# What an Hsp90-activator-like domain asks of an antibody

The target is the Activator of Hsp90 ATPase homologue 1/2-like C-terminal domain-containing protein from Actinomycetes. The binder is an antibody Fv, a paired VH and VL.

Target sequence: MAGQLRVHEDGRFAVRFERRLTHPAAKVWRALTETGLLREWFVDILDYDRSRLDFTPGAALRFAAEGMPDGEGTVVRCDPPRLLEYTWDGETLRWELHPDGAGCLLVFTNIVGDEDTAVAVKAGWAAGLDRLEDVLAADR

Starting binder sequence: VH: EVQLVESGGGLVQPGGSLRLSCAASEFDFDKYFMSWVRQAPGKGLEWVSVIGTDIARRYADSVKGRFTISRDSSKNTLYLQMNSLRAEDTAVYYCARMDVDTGFDYWGQGTLVTVSS VL: DIQMTQPPSPLFASVGDRVTITCRASQSIKNPHAWYQQKPGKAPKLLIYKASNLYSGVPSRFSGSGSETEFTLTISSLQPDDFATYYCQQISPSSITFGQGTKVEIK

The two are predicted to dock like this:
């Protein structure tokens, strides 16, 4: 539920979440990668019509929101339905899905530049993952 | 009425670090973007950073990699962690609330940061 | 980056004058455009948002107009309280930027 803080190998900070989901990895993968589903649970201030969230390996990402300049990122790795890793400015987001019976184990890791940021994003990601579970439960 | 009170400014040597705080009250902190804007002595306004209602954050090019904006909803407080400080970072730092429709509608009184040998 | 230019400064005026302050963007702006007033030793105050909307509590002698690259702030009849520095501001995909300011001084 709450994120676990760790010092990353390169001196940055990692916040790690684990969620045991009752949905197959393929279903969860769609919720992590399709803009139409991301708009229902992901970062709620994003303008999903202006953002570019195409998770093709090596693709450029755009994280647009009203009231601030756009964020940028790059897809580092995309191995459907098991691993999605991309950057958002100087930070990394890594999503892992491990099959587990009829469901899967979701492991999410956010790597950030300092401890204050790591502490600050824990609640936001915990709430976002709660919304993800709600979207999955709604059978959409 | 909305209150924004900055603190944590002071004198620091080049290469040093400083953490600014902005205590917010009299509004729903979680529903507004928050920003830092600075003003060097005798100069104009320069945007430093903005943080959204959740995790989204942006930085001016001049501070990227050195400054980190964060917020703590449980304390209604905005932070700016400033590392690797330079003489050109000397300024009054303002905390500002941002409404996405109207812009920076409330500002604190500012806190002075002086970076000097 | 979009540059916001405010010439000239200082702008000398007398009480009762109609004062127009210009702001030019280096590229066309579709994002919110705002004007702020600042007096010495004080924080800025929002005057105009979305180029032409008067912020709550701001006297009606202030107005804003413009779009794309050209924006103006107008004070229809300058009052003693209006001697201050005025900043325009924009938000773009790359940055948030302010003009360098226009100081309105007594003639």

Binder residues carry the prefix H: (heavy) or L: (light), and target residues are called the target's. Numbering simply counts along each chain, so it is not an antibody scheme.

The site combines two loops (V43 to I45 and E66 to D70), strand residues such as W88 and E91, and a helix running from D116 to W125. It mixes greasy surface with many acids. At the start, CDR-H2 does most of the work: H:I55 sits against V43, V121 and W125, while H:R57 and H:R58 form salt bridges with E91 and D89. H:F33 covers I45, G67 and M68, and the light chain adds L:I91, L:P93 and L:I96 around G67 to D70.

Every structure and every outcome below comes from a prediction model, not from a laboratory measurement.

## H: T to K at position 53

Can a positive charge in CDR-H2 exploit the target's acidic D44? The parent sequence has H:T53 there, only grazing D44 and I45.

The variant ranks about level with its parent, which stays in place. H:K53 does form a salt bridge with D44 and rests on I45, but neighboring H:D54 loses its salt bridge with the target's R131. The gain and the loss may roughly cancel.

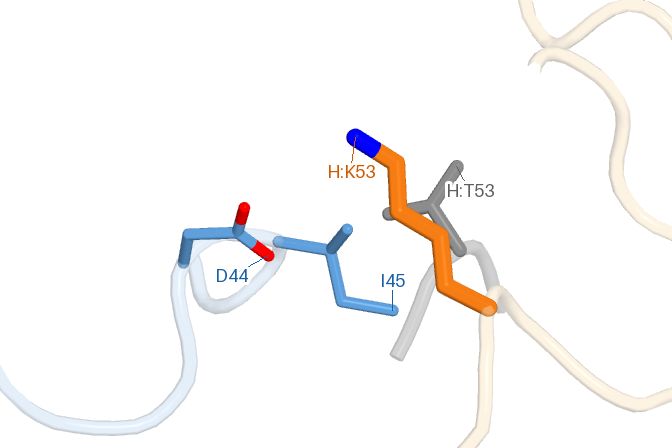
The replacement of T by K at H: position 53, with the old side chain in gray, the new one in orange and the target's D44 and I45 in blue. Here and below, any dashes link polar atoms that lie close in one sampled model; only those that persist from model to model count as bonds in the text.

## H: V to P at position 100

What does a rigid proline do in CDR-H3? H:V100 lies against the target's G67.

This variant underperforms in silico, and the parent sequence is kept. H:P100 now touches E66 instead of G67. Elsewhere, H:D54 loses its salt bridge with R131 and H:A56 its contact with I45. Proline restricts the backbone, so the loop may settle less favorably here.

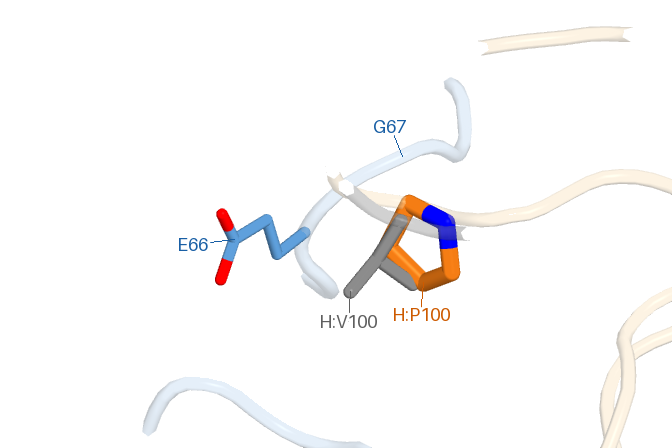
The replacement of V by P at H: position 100, near the target's E66 and G67.

## H: I to Y at position 51 and I to V at position 55

How much do the isoleucines of CDR-H2 matter? H:I51 just brushes the target's M68, whereas H:I55 is buried against V43, V121 and W125.

By the score, the double variant is neither superior nor inferior, so the parent sequence stands. H:Y51 finds no lasting contact. H:V55 keeps V43 and W125 and picks up W88 in place of V121. Valine is smaller but still greasy, which probably suits this pocket well enough.

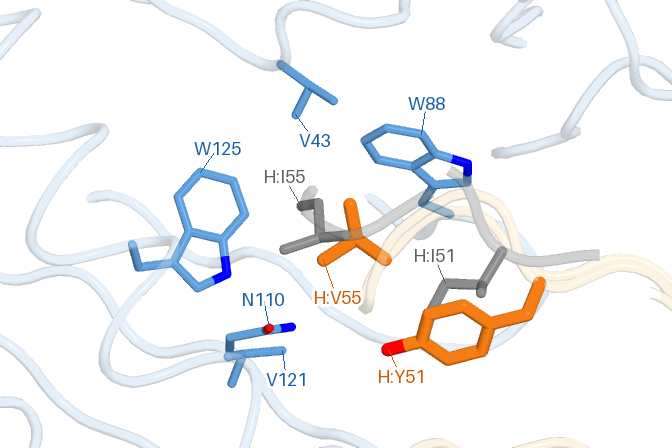
The replacements of I by Y at H: position 51 and I by V at H: position 55, with the target's V43, W88, N110, V121 and W125.

## H: A to V at position 56

Is there room for a slightly larger side chain beside H:I55? H:A56 touches the target's I45 and M68.

The variant is predicted to leave the complex about as stable as before, and it is not carried forward. H:V56 keeps both contacts and adds W88, but H:F33 loses G67 and H:D54 loses its salt bridge with R131. The extra greasy contact may only offset those losses.

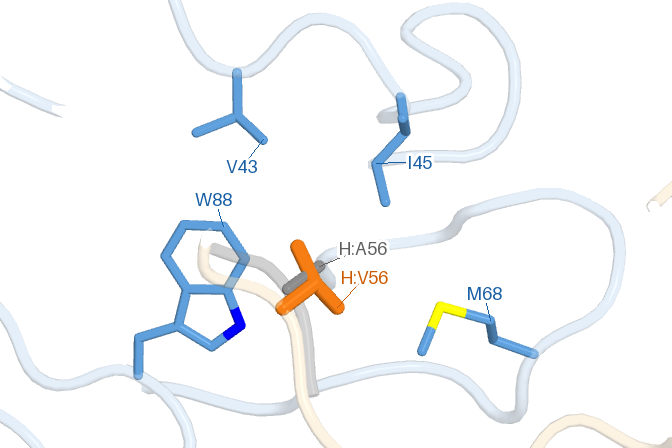
The replacement of A by V at H: position 56, with the target's V43, I45, M68 and W88.

## H: R to F at position 57 and V to A at position 100

Could an aromatic ring replace a charge in CDR-H2 while CDR-H3 is trimmed? H:R57 forms a salt bridge with the target's E91, and H:V100 touches G67.

The pair is predicted to destabilize the complex severely, and the parent sequence remains. The model gives no trustworthy placement, so new contacts cannot be read. Phenylalanine cannot pair with E91, a likely factor, though this variant alone cannot separate the two replacements.

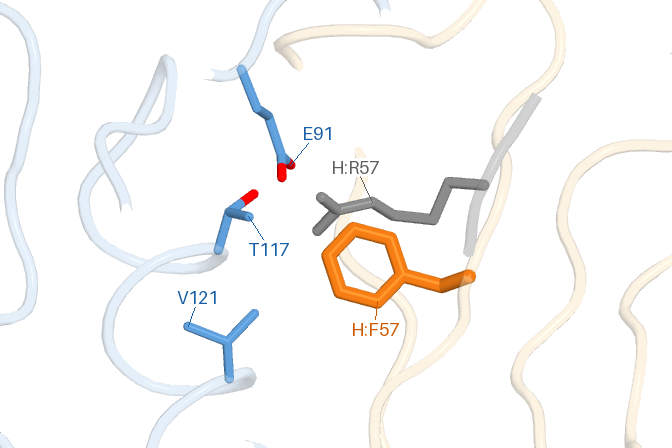
The replacement of R by F at H: position 57, near the target's E91, T117 and V121.

## H: R to H at position 57

Is histidine basic enough for the same spot? It would have to stand in for the H:R57 salt bridge with the target's E91, this time with nothing else altered.

It ranks far lower than the parent sequence, which is retained, and again the binding pose is unreliable. Histidine is mostly uncharged at neutral pH, so it probably makes a poor partner for E91.

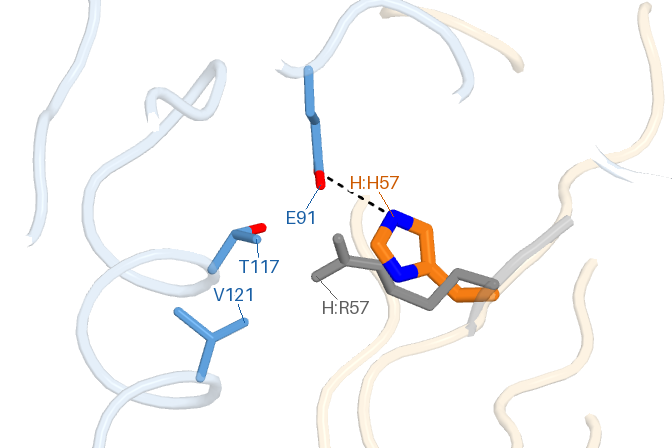
The replacement of R by H at H: position 57, near the target's E91, T117 and V121.

## H: R to Y at position 57

Tyrosine is common in antibody binding sites and can form hydrogen bonds. Can it take over from H:R57 opposite the target's E91?

It is far inferior by the score, and the parent sequence holds. No dependable pose emerges. Like the other residues tried here, tyrosine lacks arginine's full positive charge, which fits the idea that E91 needs a charged partner.

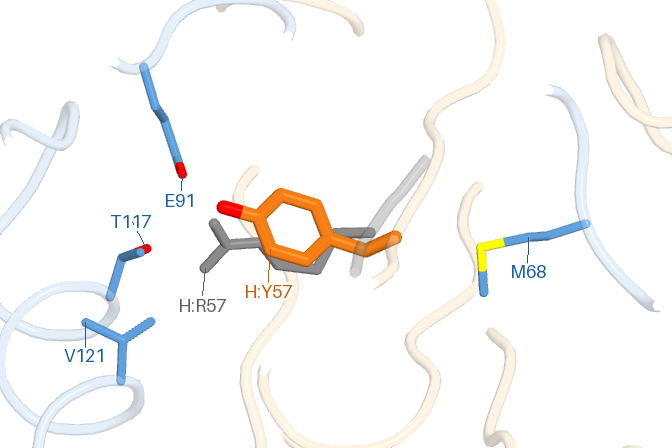
The replacement of R by Y at H: position 57, laid onto the parent's pose, with the target's M68, E91, T117 and V121.

## H: I to D at position 55 and L: I to W at position 91

What if the greasy anchor in CDR-H2 turns acidic while CDR-L3 gains a bulky ring? H:I55 packs against the target's V43, V121 and W125, and L:I91 against G67 and M68.

The double variant underperforms by a wide margin in silico, leaving the parent sequence unchanged. The modelled complex is too uncertain to show contacts. A charged aspartate is a poor match for a greasy pocket, but tryptophan's share of the damage is unknown.

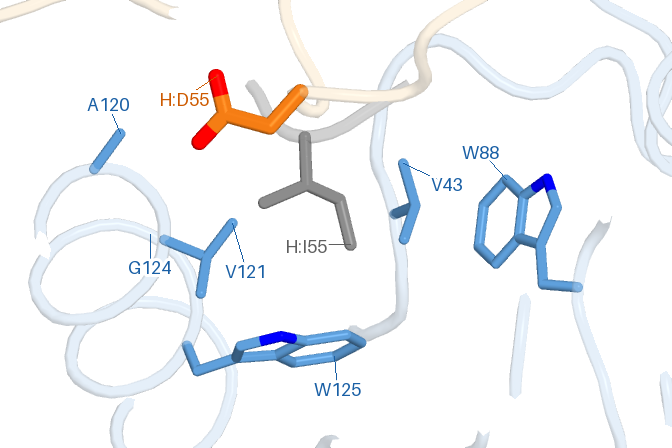
The replacement of I by D at H: position 55, laid onto the parent's pose, with the target's V43, W88, A120, V121, G124 and W125.

## H: T to N at position 53 and V to P at position 100

Does the CDR-H3 proline behave differently with a new partner in CDR-H2? H:T53 barely reaches the target's D44 and I45, and H:V100 touches G67.

Together the two outperform the parent sequence in silico and become the new parent. H:N53 hydrogen-bonds to D44 and rests on I45, while H:P100 again meets E66. Since the proline ranked lower by itself, the polar asparagine probably helps, but it was never tried alone.

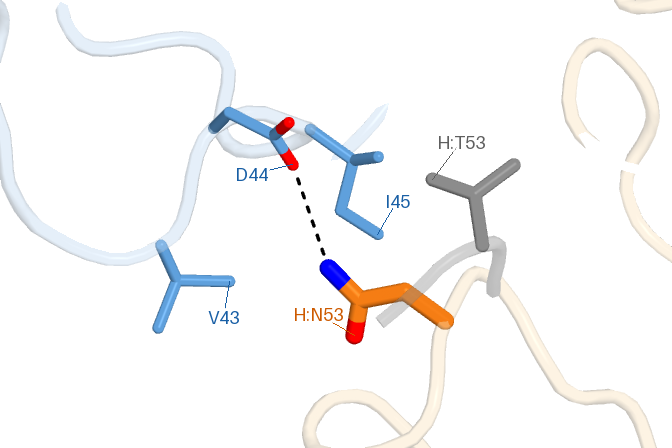
The replacement of T by N at H: position 53, with the target's V43, D44 and I45.

## L: P to D at position 93

Can CDR-L3 accept an acid next to another acid? L:P93 shares a backbone-to-backbone hydrogen bond with the target's D70.

The variant ranks higher and becomes the parent sequence. The backbone bond survives, but L:D93 also brings a like charge close to D70, which should be unfavorable. The contacts do not explain the gain.

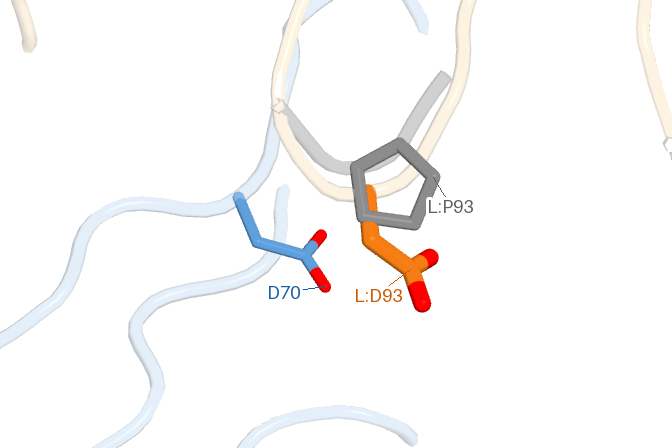
The replacement of P by D at L: position 93, beside the target's D70.

## H: F to E at position 33 and P to T at position 100

Would a more polar surface work in CDR-H1 and CDR-H3? H:F33 covers the target's I45, G67 and M68, and H:P100 sits against E66.

The pair is predicted to destabilize the complex drastically, so neither replacement is kept. No believable pose is available. Putting a charged glutamate where a greasy ring met I45 and M68 is a plausible cause, though threonine's part is not isolated.

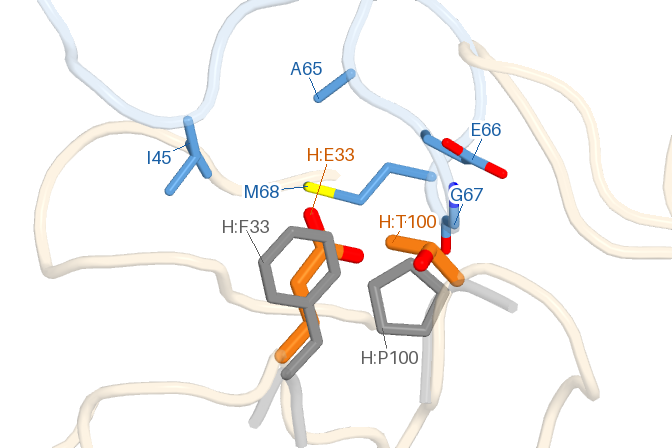
The replacements of F by E at H: position 33 and P by T at H: position 100, laid onto the parent's pose, with the target's I45, A65, E66, G67 and M68.

## H: D to F at position 54 and R to Q at position 58

Can CDR-H2 trade two charges for a ring and an amide? H:D54 touches only the target's A120. H:R58 has a salt bridge with D89, hydrogen bonds to the backbone of P69 and D70, and packing from M68 to G71.

This variant is superior by the score and becomes the parent sequence. H:F54 spreads over A120, V121, G124 and W125. H:Q58 keeps hydrogen bonds to D89 and the D70 backbone, but not the salt bridge. The large greasy ring likely suits the helix, though the two effects are not separated.

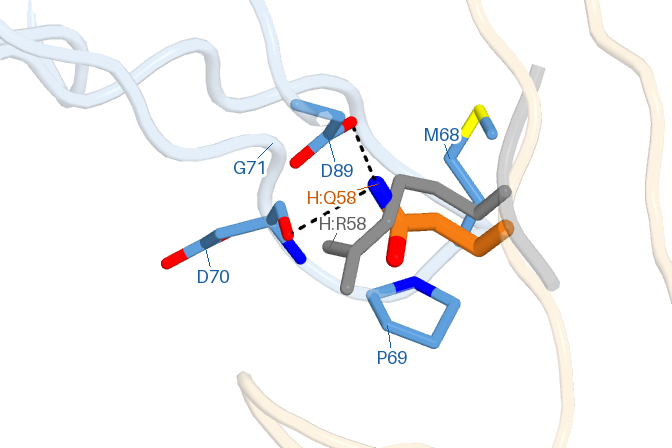
The replacement of R by Q at H: position 58, with the target's M68, P69, D70, G71 and D89.

## L: K to R at position 30 and I to V at position 91

Does the light chain gain from two conservative swaps? L:K30 in CDR-L1 has no steady contact, while L:I91 packs against the target's G67 and M68.

The score barely separates this variant from the parent sequence, which stays. L:V91 keeps both contacts, as a similar greasy side chain might, and L:R30 merely comes near the like-charged R50.

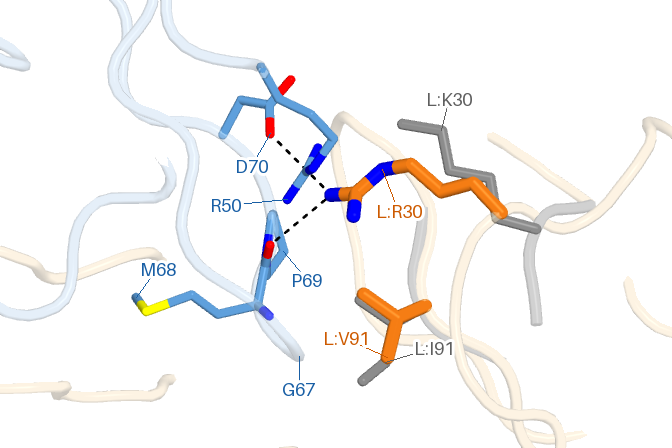
The replacements of K by R at L: position 30 and I by V at L: position 91, with the target's R50, G67, M68, P69 and D70.

## H: R to D at position 57

What happens if the charge opposite the target's E91 is reversed? H:R57 still holds its salt bridge there in the improved parent.

The variant ranks far lower, and the parent sequence is kept. The pose is again unreliable. Aspartate cannot form that salt bridge and would probably repel E91.

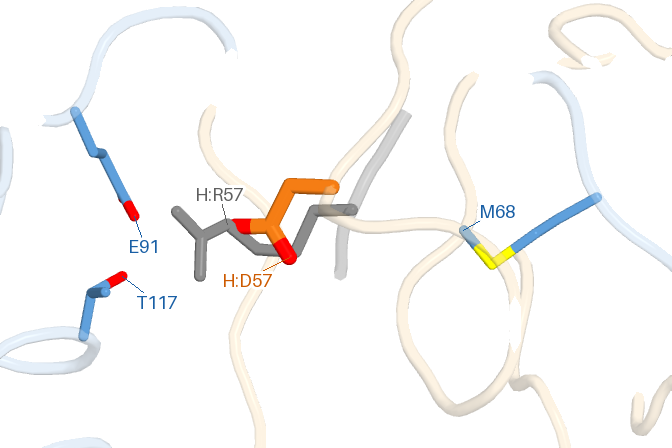
The replacement of R by D at H: position 57, laid onto the parent's pose, with the target's M68, E91 and T117.

## The best design

The overall best is the variant that brought in H:F54 and H:Q58, on top of H:N53, H:P100 and L:D93. It ranks far higher than the starting sequence, with a confidently predicted interface.

Final binder sequence: VH: EVQLVESGGGLVQPGGSLRLSCAASEFDFDKYFMSWVRQAPGKGLEWVSVIGNFIARQYADSVKGRFTISRDSSKNTLYLQMNSLRAEDTAVYYCARMDPDTGFDYWGQGTLVTVSS VL: DIQMTQPPSPLFASVGDRVTITCRASQSIKNPHAWYQQKPGKAPKLLIYKASNLYSGVPSRFSGSGSETEFTLTISSLQPDDFATYYCQQISDSSITFGQGTKVEIK

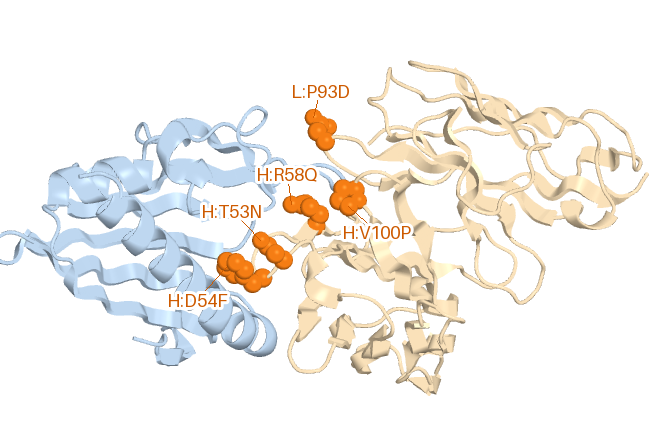
The whole final complex, with the target in pale blue, the binder in pale orange and the side chains that differ from the start as orange spheres.

## What this target wants from a binder

The predictions favor arginine at H:57 above all. Phenylalanine, histidine, tyrosine and aspartate all rank far lower there, and losing the salt bridge with the target's E91 fits every case, although phenylalanine came with a second change.

They also favor greasy side chains at H:55, facing V43, W88 and W125, and at L:91, over G67 and M68. Valine is tolerated at both in paired tests. Acids at H:33 and H:55 look risky, though each was tried only alongside another change.

At H:54, a large aromatic ring appears to suit the helix around A120 to W125. At H:58, glutamine is acceptable in that company, so the salt bridge with D89 seems dispensable there.

Position H:53 suits a polar side chain near D44, but lysine brings no net gain, and asparagine's benefit is known only together with H:P100. That proline ranks lower by itself, so it is best judged with its partners. Aspartate at L:93 is favored for reasons the contacts leave open, which makes it a poor basis for a general rule about adding acids.